Engineer: The target is an OsmC family protein from Rothia: MSDNYSSDDYEVVADAKLPQGMVSVRATGDGDFGTLVQTKTHAWLMDEPESVEGGLGKGPNPLELMQASLASCTLMTMGMYARRKGVELGDTRASVTYKKLPALPREAKSHFTVVLEFDPQISPEYQVKLSEIARKCPVHKLLTGMVEVVVEEA
The starting minibinder is: MSIEDQIDDLFIELGTVAMSLAGQMGKQEVAKKIMEILKKNLFVAAEAADEVIEWVDTSMDLLENNKEKFSEEDYNELMKKAEELKEEVEKNR

Computed backbone of the complex, before any changes:
């Protein structure tokens, strides 16, 4: 098979007909894990890496997107505080790693670590305050709070 | 904690509501939540009265721009509560 086309036809474009706040996902037919994500205003691909059998690396995998969500939310919340105080974030970065920690028989924990690297121009006092503010982002609160997930048929 | 810290925390709470919920909730629900937060924190809000009034005015604009999603009674009640909140903030500044 020498065809360059995927087995399914699709475009990586938003679906303006989706309701506000909906994220919709369907398989692309590329490899075993290719998916097209659409919102009303944005679209992107998700996949697994080529190191996973059936993965083609056409986009981030689900866990990477969760990590990106936490990292982005953290930095955006810090930015709100910085702007309020007239502080420039400059080259400040938030990075997130994930691991599942072994736990006692009654507990298994998913562990997200958020590492903040501050632009050197930011004073130590503001670095402490920005670290405190980082915990207030909505995704942080979601991940550390009580969550209910319901699966329904349309 | 200092009053300055409390004011900063109030505005971070308001901003995160606006940021995180606007995509998931309608703009009218964001406006309701902002006013609820300000009412619960009236004394802190009064310490930053000019900025708080700006947030209330923004919330009233969101309600007005989405008026058709409310009964006339609910809309008028929410607008009245917003005006009363501005008056209370001015009174306590």
């Amino acid at each position: 098979m020498s065809d360059n086309y995927s087995s399914d036809d699709y475009e990586v474009v938003a679906d303006a007909k989706l309701p506000q706040g909906m994220v919709s996902v369907r398989a692309t037919g590329d490899g075993d894990f290719g998916t097209l994500v659409q919102t009303k205003t944005h679209a992107w691909l998700m996949d697994e890496p080529e190191s996973v059998e059936g993965g083609l690396g056409k986009g981030p995998n689900p866990l990477e997107l969760m990590q990106a969500s936490l990292a982005s939310c953290t930095l955006m919340t810090m930015g709100m505080y910085a702007r309020r105080k007239g502080v420039e974030l400059g080259d400040t970065r938030a990075s997130v790693t994930y691991k599942k920690l072994p736990a006692l028989p009654r507990e298994a924990k998913s562990h997200f670590t958020v590492v903040l690297e501050f632009d050197p121009q930011i004073s130590p006092e503001y670095q402490v305050k920005l670290s405190e503010i980082a915990r207030k982002c909505p995704v942080h609160k979601l991940l550390t709070g009580m969550v209910e997930v319901v699966v329904e048929e349309a | 904690m200092s009053i300055e810290d409390q004011i900063d925390d109030l505005f971070i709470e308001l901003g995160t509501v606006a940021m995180s919920l606007a995509g998931q909730m309608g703009k009218q629900e964001v406006a309701k939540k902002i006013m609820e937060i300000l009412k619960k924190n009236l004394f802190v809000a009064a310490e930053a009265a000019d900025e708080v009034i700006e947030w209330v005015d923004t919330s009233m604009d969101l309600l007005e721009n989405n008026k058709e999603k409310f009964s006339e009674e609910d809309y008028n009640e929410l607008m009245k509560k917003a005006e009363e909140l501005k008056e209370e903030v001015e009174k306590n500044r």

Analyst: All structures and outcomes here are computed predictions, with nothing measured in a lab.

Engineer: What does Phe11Glu + Ile12Val + Thr16Trp + Gly23Leu do in the binder's first helix?

Analyst: Predicted binding is greatly reduced, with no reliable pose. Originally, binder Phe11 rests against target Arg84, and binder Ile12 against target Met80, Tyr81 and Ile133. Trimming that hydrophobic surface while adding bulky tryptophan near target Pro138 may spoil the fit.

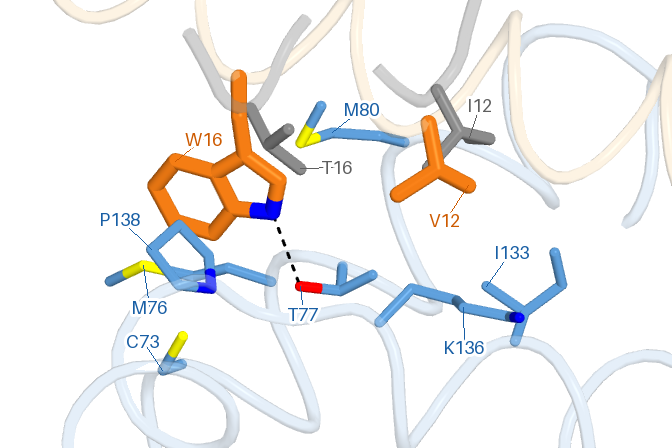
Thr16Trp and Ile12Val near target Met80, Ile133 and Pro138, with old side chains gray, new ones orange and target residues blue. Each close-up shows one of several predicted models, with close polar atoms joined by dashes; the text counts only contacts that most of the models share.

Engineer: And Asp9Lys + Ile12Leu + Gly23Gln?

Analyst: This candidate is expected to be a much weaker binder. Its placement is uncertain, but binder Asp9 formed a salt bridge with target Lys136, which lysine would probably repel.

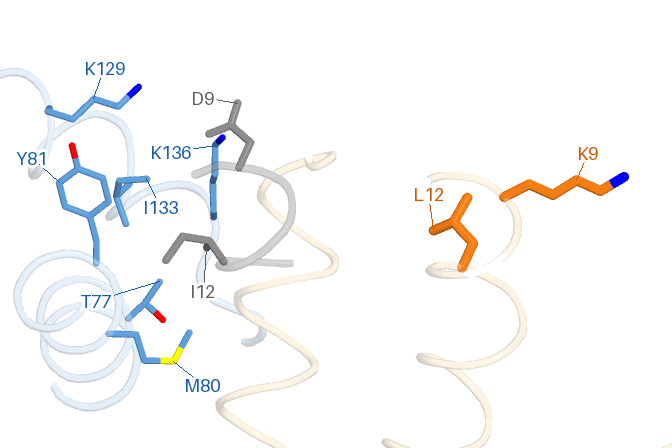
Ile12Leu and Asp9Lys, overlaid on the earlier pose, near target Tyr81 and Lys136.

Engineer: How about Gln6Met + Phe43His + Trp55Phe?

Analyst: Predicted binding is improved, so this becomes the parent sequence for further swaps. These positions, in helix 1, a loop and helix 3, make no consistent target contact before or after, leaving the gain unexplained.

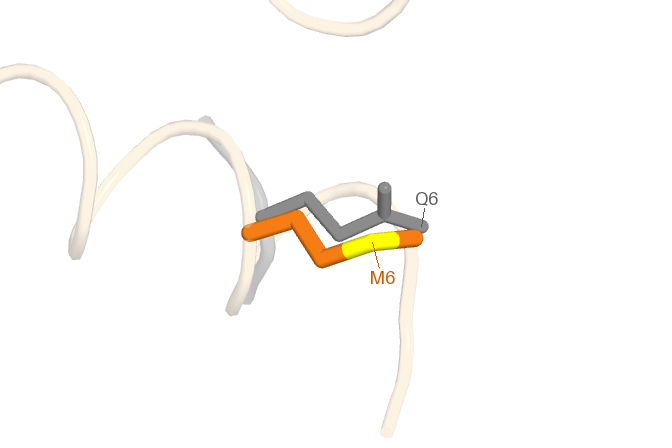
Gln6Met, with no target residue close enough to draw.

Engineer: What about Glu4Asp + Ile7Thr + Phe11Ile?

Analyst: It is far inferior by the score and has no dependable pose. Aspartate may be too short to keep binder Glu4's salt bridge to target Lys85, while the other swaps shrink the nonpolar surface beside target Arg84.

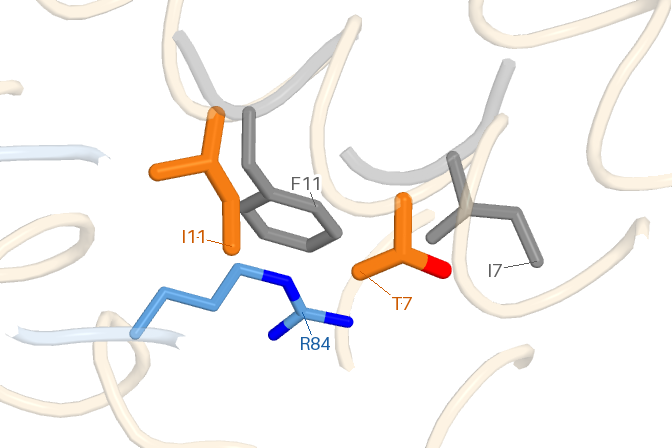
Phe11Ile and Ile7Thr beside target Arg84.

Engineer: And Ser20Asp + Glu72Ser + Lys80Glu?

Analyst: Predicted binding is essentially unchanged, and the parent sequence stays. Binder Asp20 lies against target Pro138 as serine did, and the two helix 4 positions remain out of regular contact.

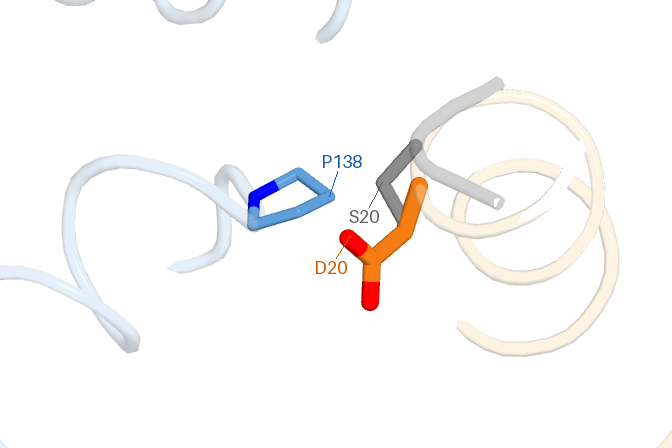
Ser20Asp beside target Pro138.

Engineer: How does Glu4Asp + Phe11Arg + Gly15Lys fare?

Analyst: It is computed to be strongly unfavorable, with no clear binding mode. Arginine puts positive charge where phenylalanine met target Arg84, and lysine may not fit where binder Gly15 grazed target Met80.

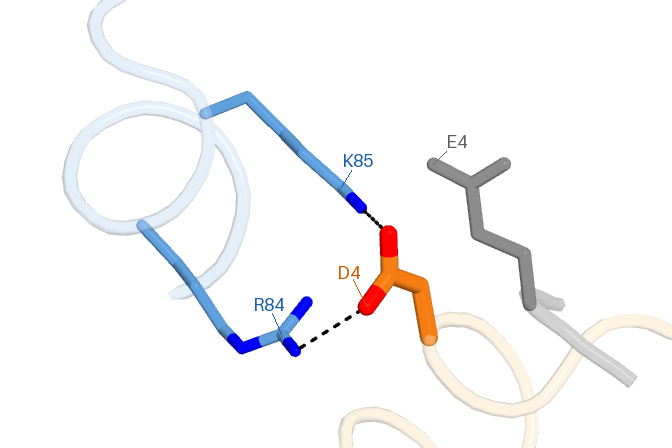
Glu4Asp near target Arg84 and Lys85.

Engineer: What of Glu4Trp + Ile12Met + Met19Tyr + Glu51Trp?

Analyst: These swaps are expected to hurt badly, and the complex is uncertain. The tryptophans remove acids that paired with target Lys85 and Arg84. The other swaps may disturb the packing around target Met80.

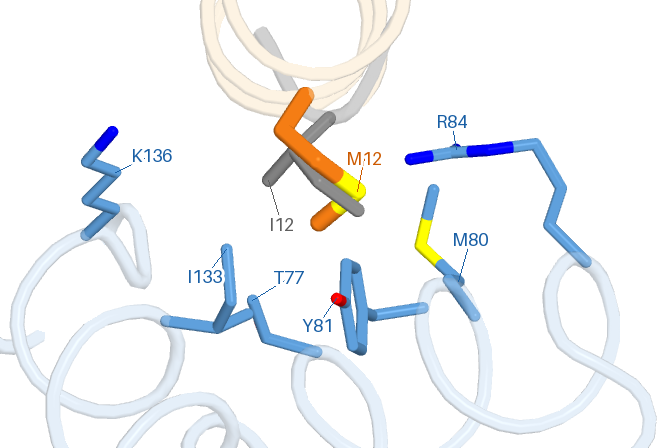
Ile12Met near target Met80, Tyr81 and Ile133.

Engineer: And Ile7Glu + Thr16Tyr + Ala22His + Glu51Ser?

Analyst: Predicted binding is sharply reduced, without a trustworthy pose. Binder Thr16 sat against target Met80 and Pro138, where tyrosine may be too large. Serine also cannot keep the salt bridge from helix 3 to target Arg84.

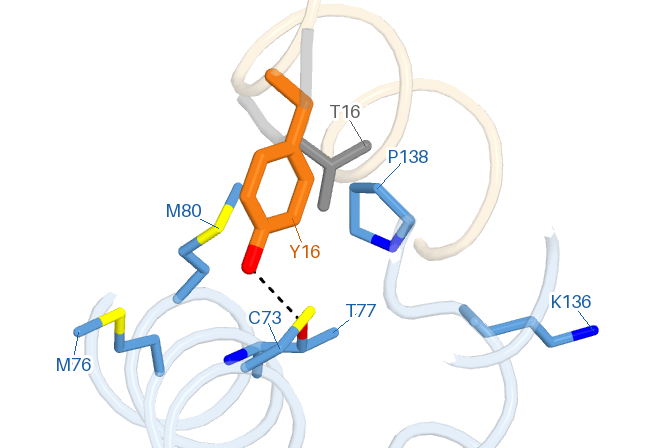
Thr16Tyr near target Thr77, Met80 and Pro138.

Engineer: What happens with Glu4Asp + Asp8Ala + Gln24Gly?

Analyst: A much weaker binder is expected, with no settled placement. Binder Asp8 leaned on target Tyr81 and paired with target Arg84 and Lys85, so removing its carboxylate plausibly costs an anchor.

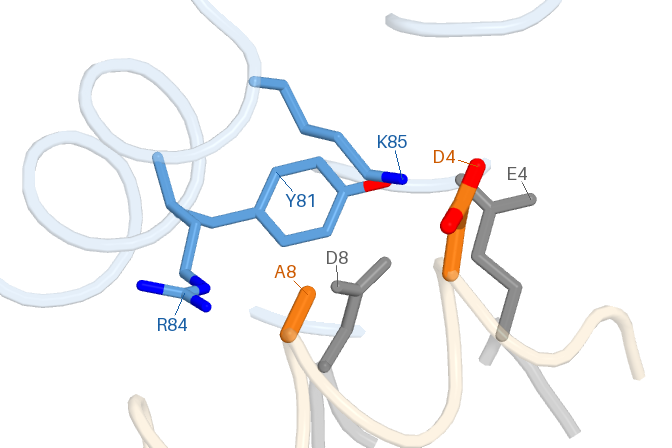
Asp8Ala and Glu4Asp near target Tyr81, Arg84 and Lys85.

Engineer: And with Asp8Asn + Ser20Ala + Gly23Asn?

Analyst: That is far inferior by the score, again without a reliable pose. Asparagine keeps aspartate's size but loses its charge, suggesting that charge matters at position 8. However, replacing binder Gly23 could also upset its backbone hydrogen bond with target Gly21.

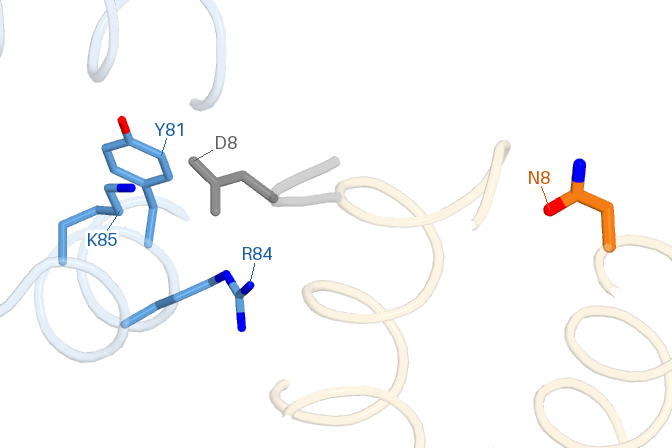
Asp8Asn, overlaid on the earlier pose, near target Tyr81, Arg84 and Lys85.

Engineer: How about Ile7Asp + Asp9Asn + Ile12Phe?

Analyst: It is computed to be very unfavorable and cannot be placed with confidence. Target Lys136 loses its charged partner, and phenylalanine may crowd the spot isoleucine filled against target Met80 and Tyr81.

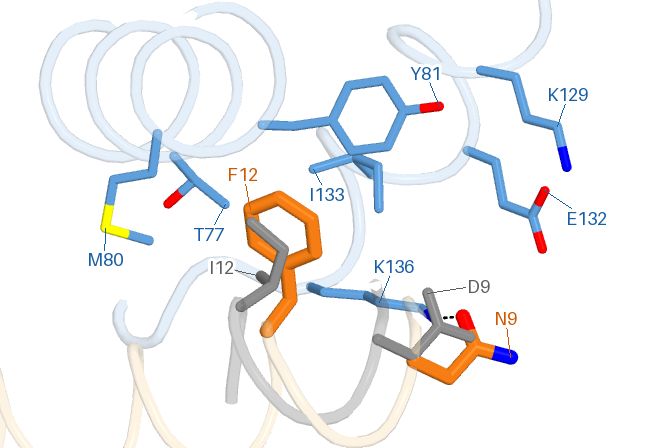
Ile12Phe and Asp9Asn near target Met80, Tyr81 and Lys136.

Engineer: What does Ile12Tyr + Met19Val + Ser20Val + Glu51Gln do?

Analyst: Predicted binding is reduced. Binder Tyr12 meets target Ile133 and Lys136 instead of Met80 and Tyr81. Binder positions 19 and 51 disengage, Asp9 loses its salt bridge, and Thr16 leaves target Met80. New contacts with target Pro19, Gln20 and Arg84 apparently do not compensate.

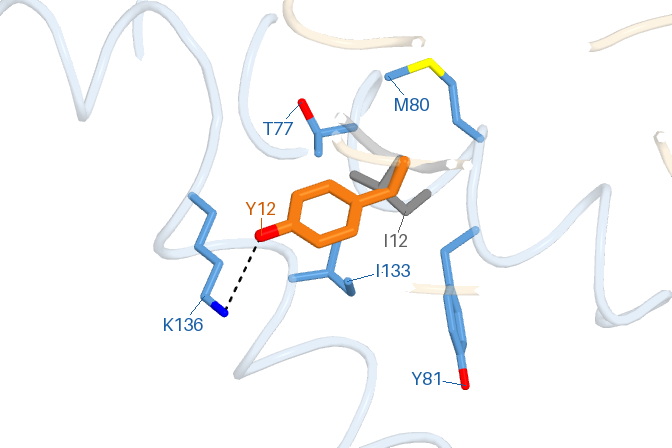
Ile12Tyr among target Met80, Tyr81, Ile133 and Lys136.

Engineer: And Asp9Thr + Phe11Ser + Ile12Phe?

Analyst: This is expected to hurt greatly, and no clear pose emerges. It removes the acid facing target Lys136 and the ring against target Arg84 while enlarging position 12. Any of these could be responsible.

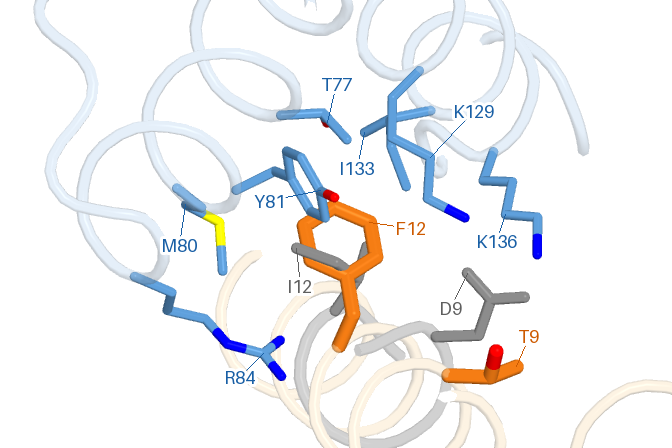
Ile12Phe and Asp9Thr near target Met80, Tyr81 and Lys136.

Engineer: What about Thr16Asn + Ala22Lys + Lys39Glu?

Analyst: Predicted binding is greatly improved, making this the parent sequence. Binder Asn16 stays against target Pro138 and adds hydrogen bonds to target Thr77 and the Lys136 backbone. In helix 2, Glu39 forms a salt bridge with target Arg83, where lysine had no lasting contact. Binder Lys22 gives up alanine's faint touch on target Gln20.

Elsewhere, binder Glu4 and Ile7 engage target Arg84 as binder Glu51 releases it. Binder Ile12 regains target Ile133, and binder Met19 leaves target Met76. The new polar pairings probably contribute, though no swap is isolated.

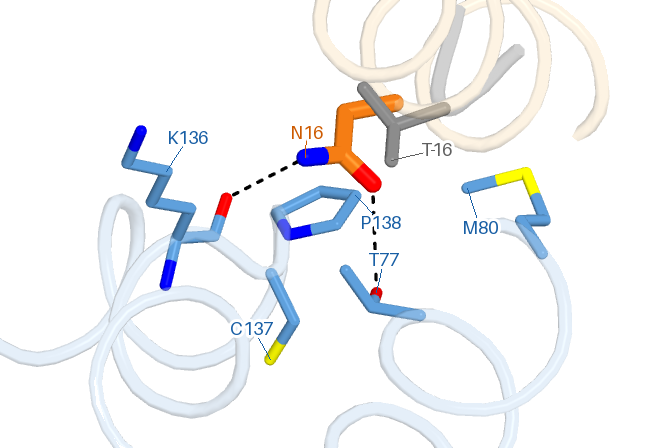
Thr16Asn near target Thr77, Lys136 and Pro138.

Engineer: How does Gly15Tyr + Glu39Asp + Leu42Tyr fare?

Analyst: It is expected to be a far weaker binder, with an uncertain pose. Tyrosines may crowd target Met80 at position 15, and target Arg83 and Arg84, where the binder's loop residue Leu42 rested. Aspartate may also fall short of target Arg83.

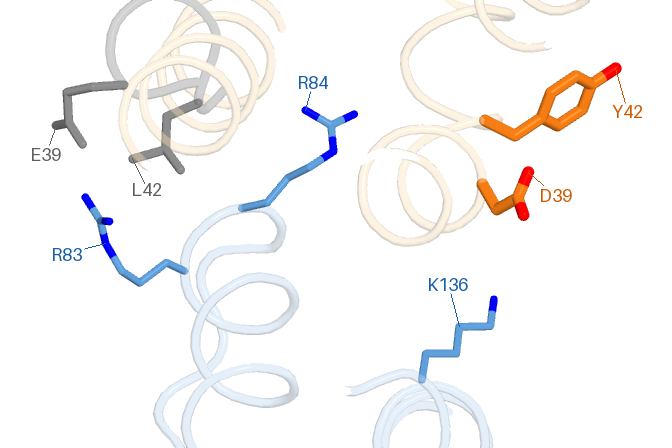
Leu42Tyr and Glu39Asp, overlaid on the earlier pose, near target Arg83 and Arg84.

Engineer: And Asp5Glu + Asp9Asn + Met19Ile + Val44Leu?

Analyst: This candidate is far inferior by the score and lacks a dependable pose. Losing the salt bridge to target Lys136 is again a plausible cause. Branched isoleucine might also fit target Pro138 less well than flexible methionine did.

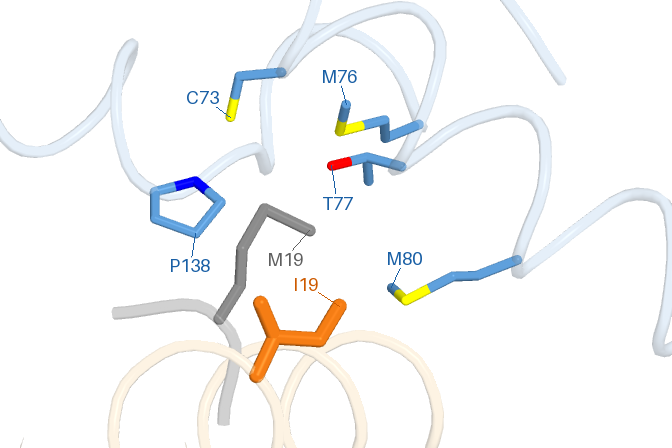
Met19Ile near target Met76, Met80 and Pro138.

Engineer: What of Asp5Glu + Asn16Ser + Met25Pro + Leu42Glu?

Analyst: Together they are expected to help, and they are kept. Binder Glu42 retains leucine's packing and backbone hydrogen bond, and takes over from binder Glu39 in pairing with target Arg83. Glutamate likely suits this spot by offering both a nonpolar stem and a charge. Binder Ser16 keeps only the hydrogen bond to the target Lys136 backbone, while binder Ile12 and Glu13 gain contacts with that lysine, and binder His43 settles against target Arg84.

In exchange, position 5 loses its salt bridge to target Lys129, and position 25 leaves target Pro19, Gly21 and Met22. Which swap drives the gain is unresolved.

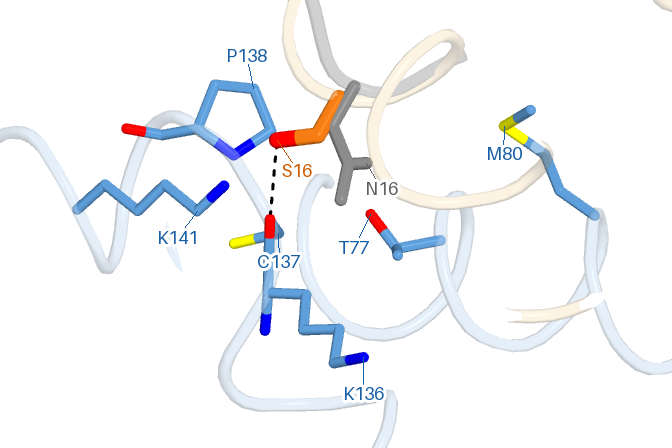
Asn16Ser near target Thr77, Lys136 and Pro138.

Engineer: Which design is best overall?

Analyst: That last candidate, which is far superior to the start by the score. It carries Asp5Glu + Gln6Met + Thr16Ser + Ala22Lys + Met25Pro + Lys39Glu + Leu42Glu + Phe43His + Trp55Phe.
Its sequence is: MSIEEMIDDLFIELGSVAMSLKGQPGKQEVAKKIMEILEKNEHVAAEAADEVIEFVDTSMDLLENNKEKFSEEDYNELMKKAEELKEEVEKNR

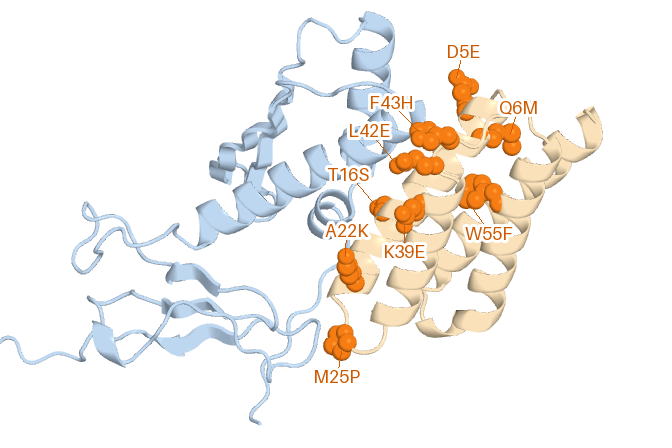
The final complex, with the target pale blue, the binder pale orange and side chains that differ from the start as orange spheres.

Engineer: So what does this target want from a binder?

Analyst: The predictions favor an acidic helix with a compact hydrophobic center. Binder Glu4 and Asp8 pair with target Arg84 and Lys85, while binder Asp9 and Glu13 pair with target Lys136, the glutamate also reaching target Lys141. Between them, the preferred side chains are phenylalanine at 11, against target Arg84, and isoleucine at 12, against target Met80, Tyr81 and Ile133.

The higher-ranked designs also have a small hydrogen-bonding residue at 16, methionine at 19 against target Pro138, and glutamate at 39 or 42 for target Arg83. Binder loop residues 42 to 44 add hydrogen bonds to target Arg84.

The predictions disfavor candidates that shorten Glu4, remove the acid at 8 or 9, replace Phe11 or Ile12, or put bulky side chains at 15 or 16. Because swaps always came in groups, each of these preferences is an inference.